Reshaping a minibinder against a Mur ligase C-terminal domain

This site posed two chemical problems at once: covering a helix with exposed aromatic and aliphatic side chains, and satisfying a neighboring surface where small nonpolar residues lay beside glutamates and a tyrosine-bearing loop. The target was a Mur ligase C-terminal domain-containing protein from Chloroflexota, and the binder was a helical miniprotein of 78 residues. Structures and outcomes alike were computed, with no assay behind any verdict.

Target sequence: MKFIINTKKKDNLDWNLVGDNISKAFMTGRCEVIKYGKHFWIADGAQNNKSSKALIRTIKELRFDINKIIWIYGGSDGHSSFETIRAIKKYSPKIILTKSRLPKAKSPSSIVKELKNLNLDIIELTSNTSEAFKLAKSLVNTKDCIVAFGSLYIAAEFVELLKNIKPEKYTYE

Starting binder: SIRERFEEFKRRLEAYSGDELKQTARDFVNFVKDLAKAAGNKELEEQAEELLKQLGKMSDEDIKPDFRARYRIMGMSN

Predicted starting complex, target first:
């Protein structure tokens, strides 16, 4: 499958690229895929059961081995971590829990409590996405890829880390 | 152009608050919806409709970081 899918648009030469970028930002499960070193990293805003299933479908369509993934998860208040994570449970996922810079981001310890009945392999709790990023890099030797998900904020922060972009300021004037 | 429209929305979303911010956020999502319709992308159109519903329930504190995250993912913030 070609990553540049459609170059023909009604407005201008860049529409296909702009449309793809819009889709990543507005449609969960359409994920950003970034090669970093020898491995691909996937960042997606999936935050419920339906969007986690869409993300899984995309991962399989891209031909990554779903059973050889390190998963990084961080959630936001108002969204069920249980519903989001239970979609991947059947793949015996190895999970790193993390927290975005958003003030309403759930603490990893509260996420553990929410997930206790799922009997998951939680590798580590991290205080921020930079820590999760470093840990995942150290563990990815034989894995197929790394997937960061659970909120738009997690996805955006991993785009920053993977592309070496100055972190977005969330504090307001 | 489409890119110029996104840069204008970005500027307004950063500058505004209160009713002006909410109206700008709605205008931006309606623009995305119109683009989705023109491209025949029903899935994106449906996602834009859902976001419009959610905007009615969001505060300024939720709107700005949400749209900043989306702009980061779109790669239009360089």
């Amino acid at each position: 499958m070609k990553f540049i899918i459609n170059t023909k648009k009604k407005d201008n030469l860049d529409w296909n690229l702009v449309g793809d970028n819009i889709s990543k930002a507005f449609m969960t499960g359409r994920c950003e895929v970034i090669k970093y070193g020898k491995h691909f990293w996937i960042a997606d805003g999936a935050q419920n059961n339906k969007s986690s299933k869409a993300l899984i479908r995309t991962i399989k369509e891209l031909r990554f081995d779903i059973n050889k993934i390190i998963w990084i998860y961080g959630g936001s208040d108002g969204h069920s971590s249980f519903e989001t994570i239970r979609a991947i449970k059947k793949y015996s996922p190895k999970i790193i829990l993390t927290k975005s810079r958003l003030p309403k981001a759930k603490s990893p310890s509260s996420i553990v409590k929410e997930l206790k009945n799922l009997n998951l392999d939680i590798i580590e709790l991290t205080s921020n996405t930079s820590e999760a990023f470093k840990l995942a890099k150290s563990l990815v030797n034989t894995k197929d890829c790394i997937v960061a998900f659970g909120s738009l904020y997690i996805a955006a922060e991993f785009v920053e880390l993977l592309k070496n972009i100055k972190p977005e300021k969330y504090t307001y004037e | 152009s489409i890119r110029e429209r996104f840069e204008e929305f970005k500027r307004r979303l950063e500058a505004y608050s209160g009713d002006e911010l909410k109206q700008t956020a709605r205008d931006f999502v309606n623009f995305v919806k119109d683009l989705a319709k023109a491209a025949g992308n029903k899935e994106l159109e449906e996602q834009a409709e859902e976001l419009l519903k959610q905007l009615g329930k969001m505060s300024d504190e939720d709107i700005k970081p949400d749209f900043r995250a989306r702009y980061r993912i779109m790669g239009m913030s360089n």

Initially, binder helices 1 to 3 gathered around target W15, I22, F26 and M27, while helix 4 reached target A156, E160, E168 and Y172. Each trial placed substitutions in the baseline, the best binder so far, and was compared with it.

1. L35->F/I73->V left the binder's predicted hold looser than at the start. On helix 2, F35 reached beyond target W15 to V18, G19 and I22. On helix 4, the shorter V73 traded target A25 for A155, while binder E43 lost its salt bridge to target R30. The wider aromatic contact apparently did not offset the other changes.

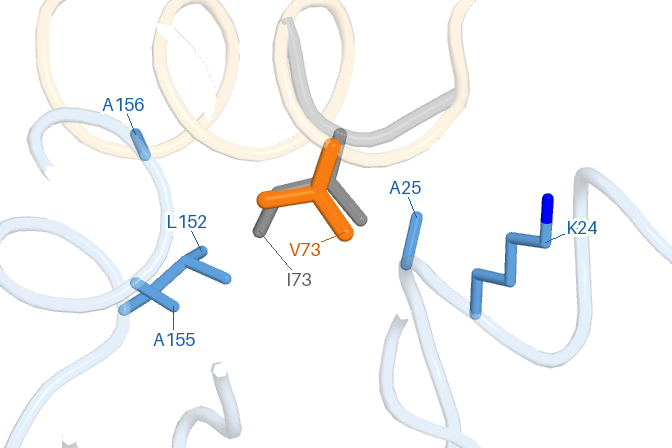
I73->V beside target K24, A25, A155 and A156, with the old side chain gray, the new one orange and target residues blue. These views use one predicted model apiece and draw its polar contacts as dashes; the description keeps to bonds found in a majority of the models.

2. One would expect the F28->V/I73->V variant to bind far more weakly than the baseline. Binder F28 had rested against target F26, and I73 against target K24, A25 and A156. Shrinking both may have left these nonpolar contacts underfilled, but the variant could not be placed reliably.

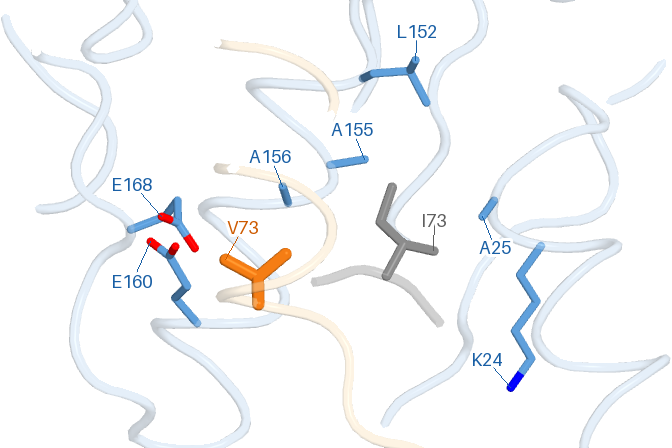
I73->V overlaid on the baseline pose, near target K24, A25 and A156.

3. With Q47->H/M74->N, predicted binding got much worse, and no dependable arrangement emerged. Binder Q47 had touched target M27, while M74 had nestled among target N21, I22, A25 and F26. A short, polar asparagine plausibly suited that mostly greasy patch poorly, though the histidine may also have contributed.

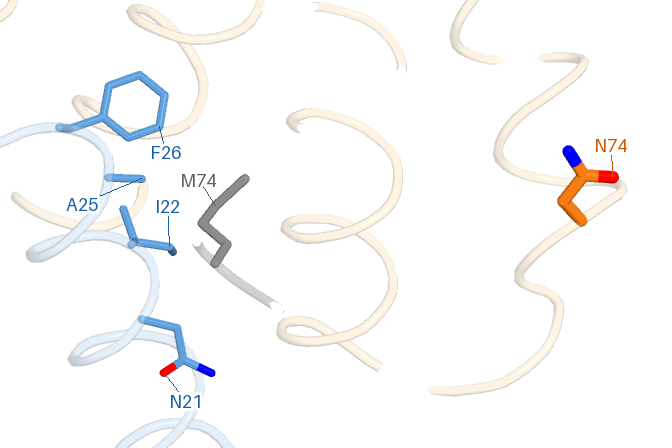
M74->N overlaid on the baseline pose, near target N21, I22, A25 and F26.

4. E14->M/L44->V seemed strongly unfavorable to modelled binding. Binder E14 had made no consistent target contact, whereas L44 on helix 3 had covered target I22 and M27. Valine's shorter reach and lower helix propensity offered a possible explanation, but the new complex was too uncertain to inspect.

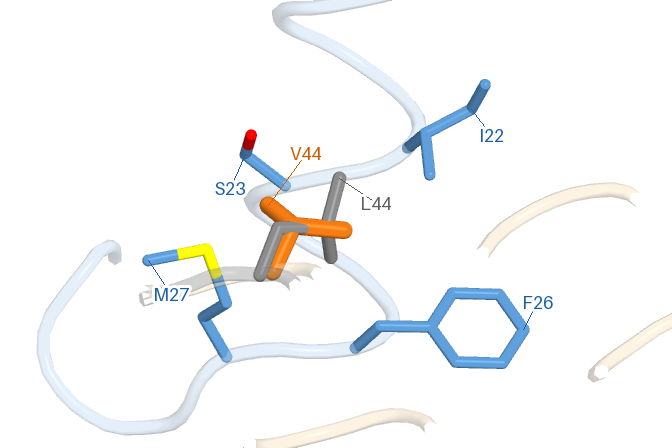
L44->V overlaid on the baseline pose, near target I22, S23, F26 and M27.

5. According to the prediction, F28->M/R68->F likely diminished binding greatly. Binder R68 had formed a salt bridge with target E168 and a hydrogen bond to the target K169 backbone. A phenylalanine side chain could supply neither, and the ring facing target F26 was removed too. No trustworthy pose remained.

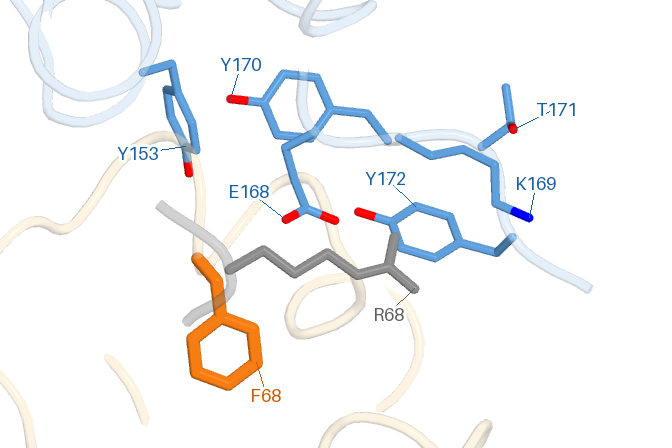
R68->F overlaid on the baseline pose, near target E168, K169 and Y172.

6. F28->I/R68->M probably left predicted binding about as tight as before. Binder I28 still met target F26, and M68 lay against target E168 without arginine's polar bonds. The binder shifted, and its N41 gained a hydrogen bond to target D20, perhaps compensating. The starting design remained the baseline.

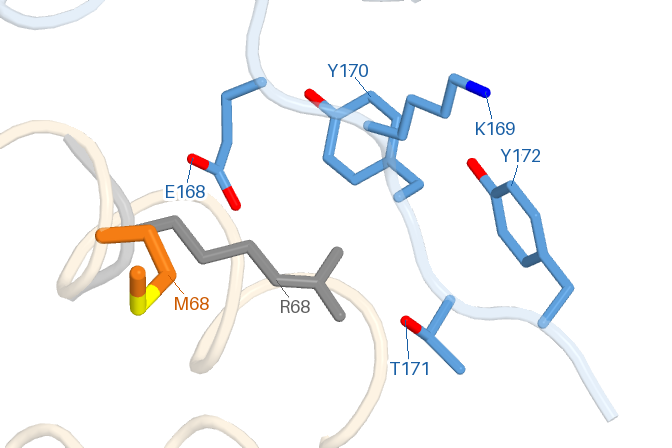
R68->M beside target E168, K169 and Y172.

7. F28->L/P65->H made the predicted hold tighter. Binder L28 kept contact with target F26. Where proline had only leaned on target L102, Y170 and Y172, H65 hydrogen-bonded to target Y172 and the T171 backbone. Satisfying that loop may have helped, although the substitutions were not separated and the pose shifted, rearranging other contacts. Both were carried forward.

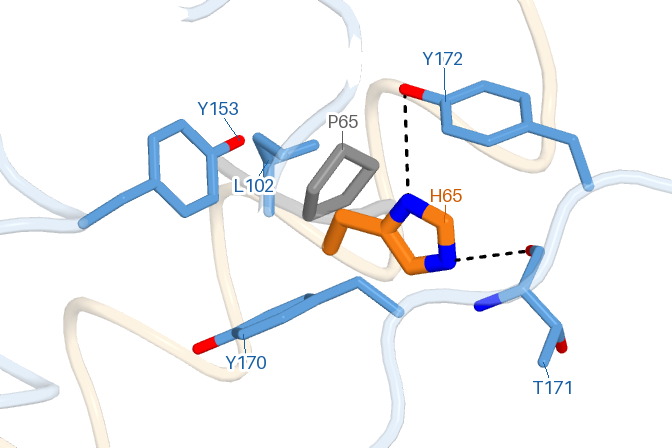
P65->H among target Y153, Y170, T171 and Y172.

8. The L44->I/D66->E variant was expected to bind more weakly than this new baseline. Binder I44 retained leucine's contacts with target S23, K24 and M27. E66, however, lost the backbone hydrogen bond that D66 had made to target Y153 and only grazed L152. The pose moved, perhaps at the loop's expense, as binder D62 lost its hydrogen bond to target Y172.

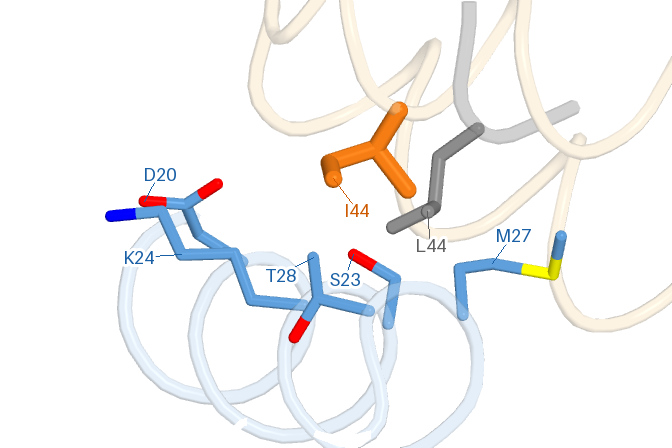
L44->I beside target S23, K24 and M27.

9. As for F6->Y/R68->E, computed binding got worse. Binder Y6 added a hydrogen bond to target S23, and E68 bonded to target T171, but the salt bridge to target E168 disappeared. Since M68 had been tolerated without that bridge in an earlier pose, adding negative charge near an acidic surface may have mattered more than removing arginine.

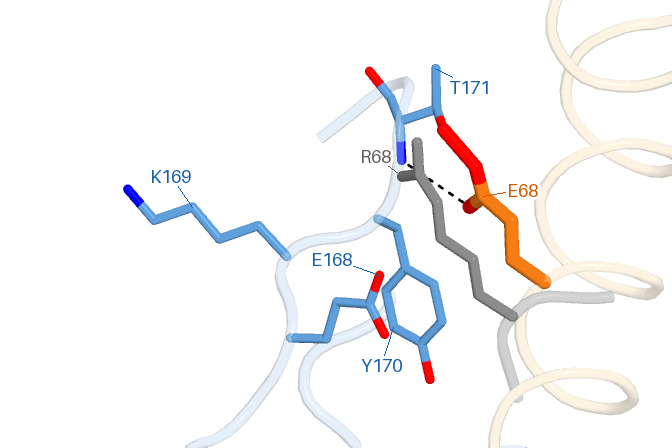
R68->E beside target E168, Y170 and T171.

10. V32->F/E61->F appeared roughly inconsequential for predicted binding and was not kept. Binder F32 stayed on target S23 and F26 while exchanging M27 for I22, and F61 left target Y172 for P103 and Y170. The new packing may have balanced the hydrogen bonds lost from binder D62 to target Y172 and from H65 to target T171.

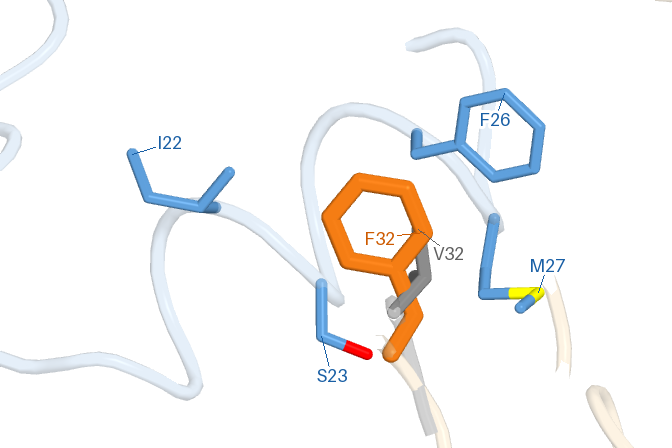
V32->F beside target I22, S23, F26 and M27.

11. By the model's account, L51->V/I73->L likely weakened binding. Binder V51 still touched target M27, but L73 lost isoleucine's contact with target C31, and binder D62 and H65 each lost a hydrogen bond to the target loop. Leucine's different branching may have seated helix 4 less well.

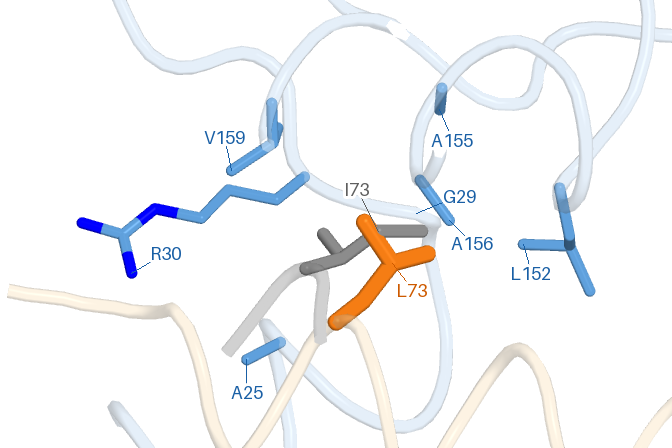
I73->L among target G29, L152, A155 and A156.

12. A38->T/R70->Q probably left the modelled complex far less tightly bound. Binder T38 merely brushed target N16. R70 had hydrogen-bonded to the backbones of target F26 and M27, whereas Q70 bonded only to F26, and hydrogen bonds to target Y172 also vanished. Arginine's long, positive side chain plausibly suited the carbonyls at that helix end better.

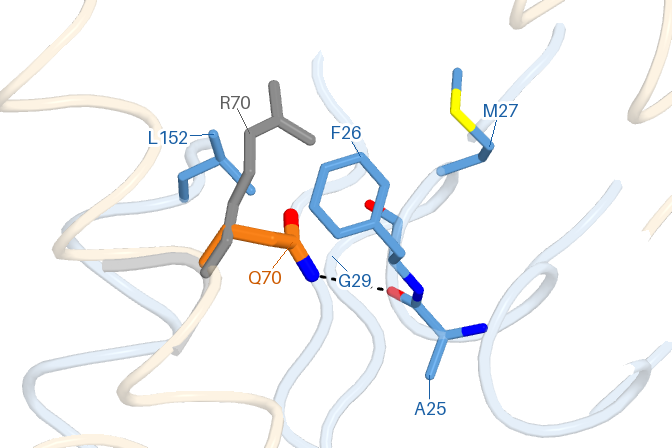
R70->Q beside target F26, M27 and L152.

13. I73->V/M74->I tightened the binder's computed hold, and both substitutions joined the baseline. Binder V73 exchanged target L152 for R30, I74 stayed on target A25 and F26, and binder Y71 gained contact with that same ring. V73 had featured in the losses of trials 1 and 2, so its value may have depended on its partner substitution or on the pose adopted in trial 7.

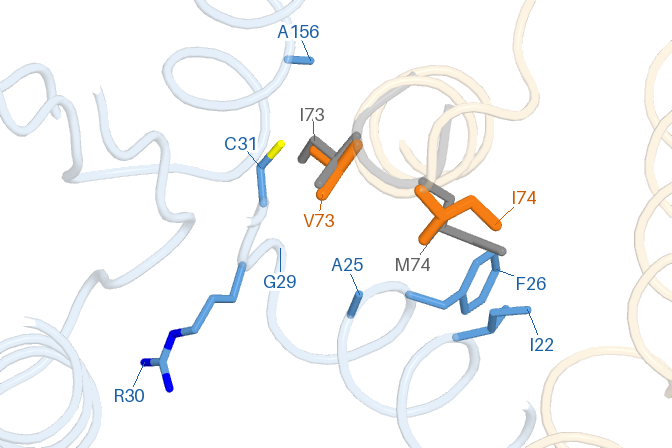
I73->V/M74->I among target A25, F26, G29, R30, C31 and A156.

14. One would expect L35->F/A36->I to bind more tightly than that baseline. Binder L35 had only skimmed the target, and A36 had lacked a regular partner. Now F35 covered target W15, N16 and G19, while I36 met target S23 and M27, suggesting that larger side chains filled space along helix 2. Both were retained, including the F35 discarded in a different context in trial 1.

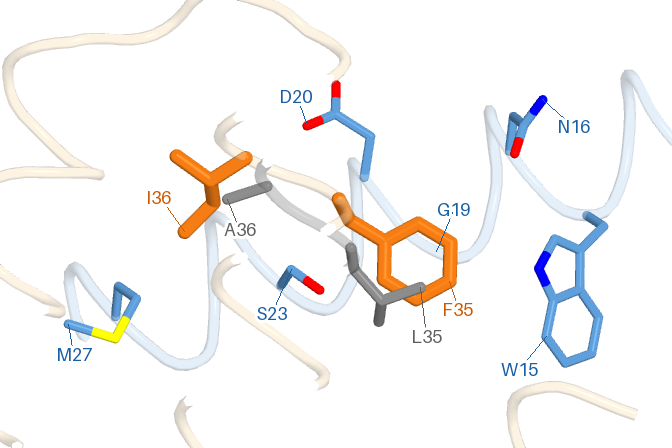
L35->F/A36->I beside target W15, N16, G19, S23 and M27.

15. When it came to D62->E/R72->E, predicted binding declined. Binder E62 preserved the salt bridge to target K104 but lost the hydrogen bond to Y172. At binder position 72, a salt bridge with target E160 gave way to a carboxylate close to both E160 and E168, making repulsion a likely contributor.

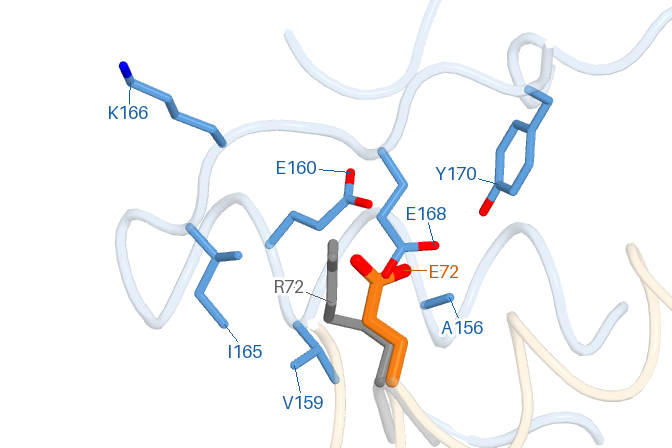
R72->E near target A156, E160 and E168.

16. L44->H/E61->F seemed highly unfavorable to computed binding. Binder H44 still met target K24 and T28, and F61 added target P103, but hydrogen bonds from binder D62 to target Y172 and from H65 to target T171 were lost. The same losses had accompanied F61 without a net penalty in trial 10, so the contacts did not explain the size of this drop.

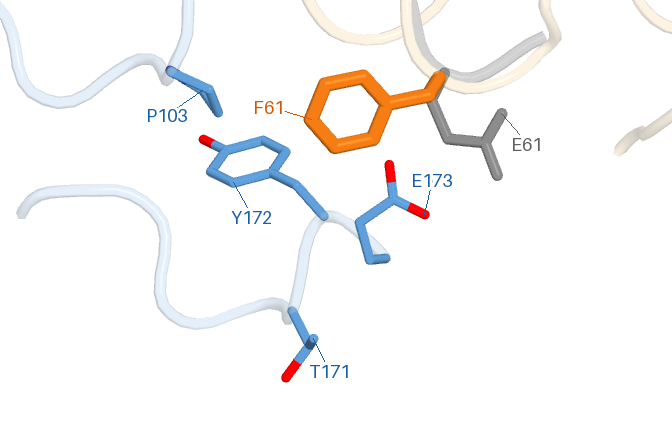
E61->F beside target P103, T171 and Y172.

17. From the prediction, Y16->G/I74->M likely had little effect on binding, and the baseline stood. Binder loop position 16 had no persistent target contact in either form. M74 covered target A25 and F26 as isoleucine had, although binder Y71 slipped off F26. Either nonpolar side chain apparently served at position 74.

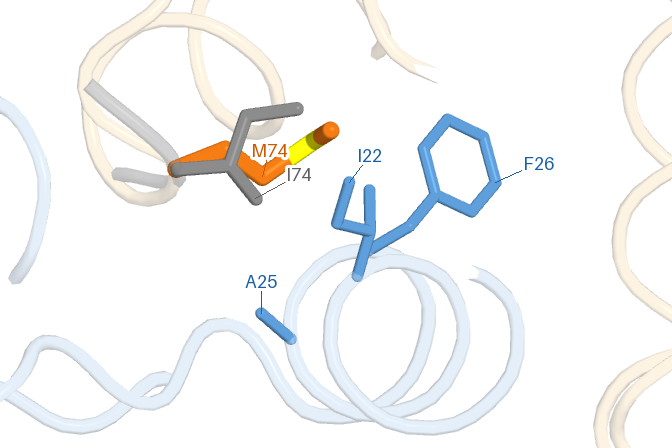
I74->M beside target I22, A25 and F26.

The best design was that of trial 14, carrying F28->L/L35->F/A36->I/P65->H/I73->V/M74->I. It had a confidently modelled interface and was predicted to bind far better than the start.

Final binder: SIRERFEEFKRRLEAYSGDELKQTARDLVNFVKDFIKAAGNKELEEQAEELLKQLGKMSDEDIKHDFRARYRVIGMSN

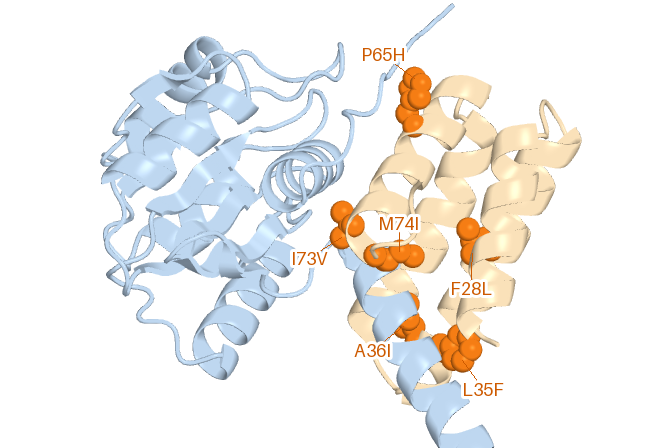
The final complex, with the target pale blue, the binder pale orange and side chains that differ from the start as orange spheres.

Along the target helix from W15 to M27, the predictions favored broad nonpolar coverage: binder I2 and F35 at target W15, binder F6, L28 and V32 around target F26, and binder I36 and L51 at target M27. Leucine remained preferred at binder position 44, where every tested pair that replaced it fared worse. On helix 4, they favored a compact, branched valine at 73, with isoleucine or methionine at 74.

On the polar side, they favored binder H65 and D62 as hydrogen-bond partners for the target's T171 and Y172 loop, R70 against the backbone of target F26 and M27, and positive R72 and, less strictly, R68 facing target E160 and E168. They disfavored variants with acids opposite those glutamates, a short polar residue at binder position 74, or valine at 28. Because substitutions always came in pairs, each preference remained an inference tied to its neighbors and the pose.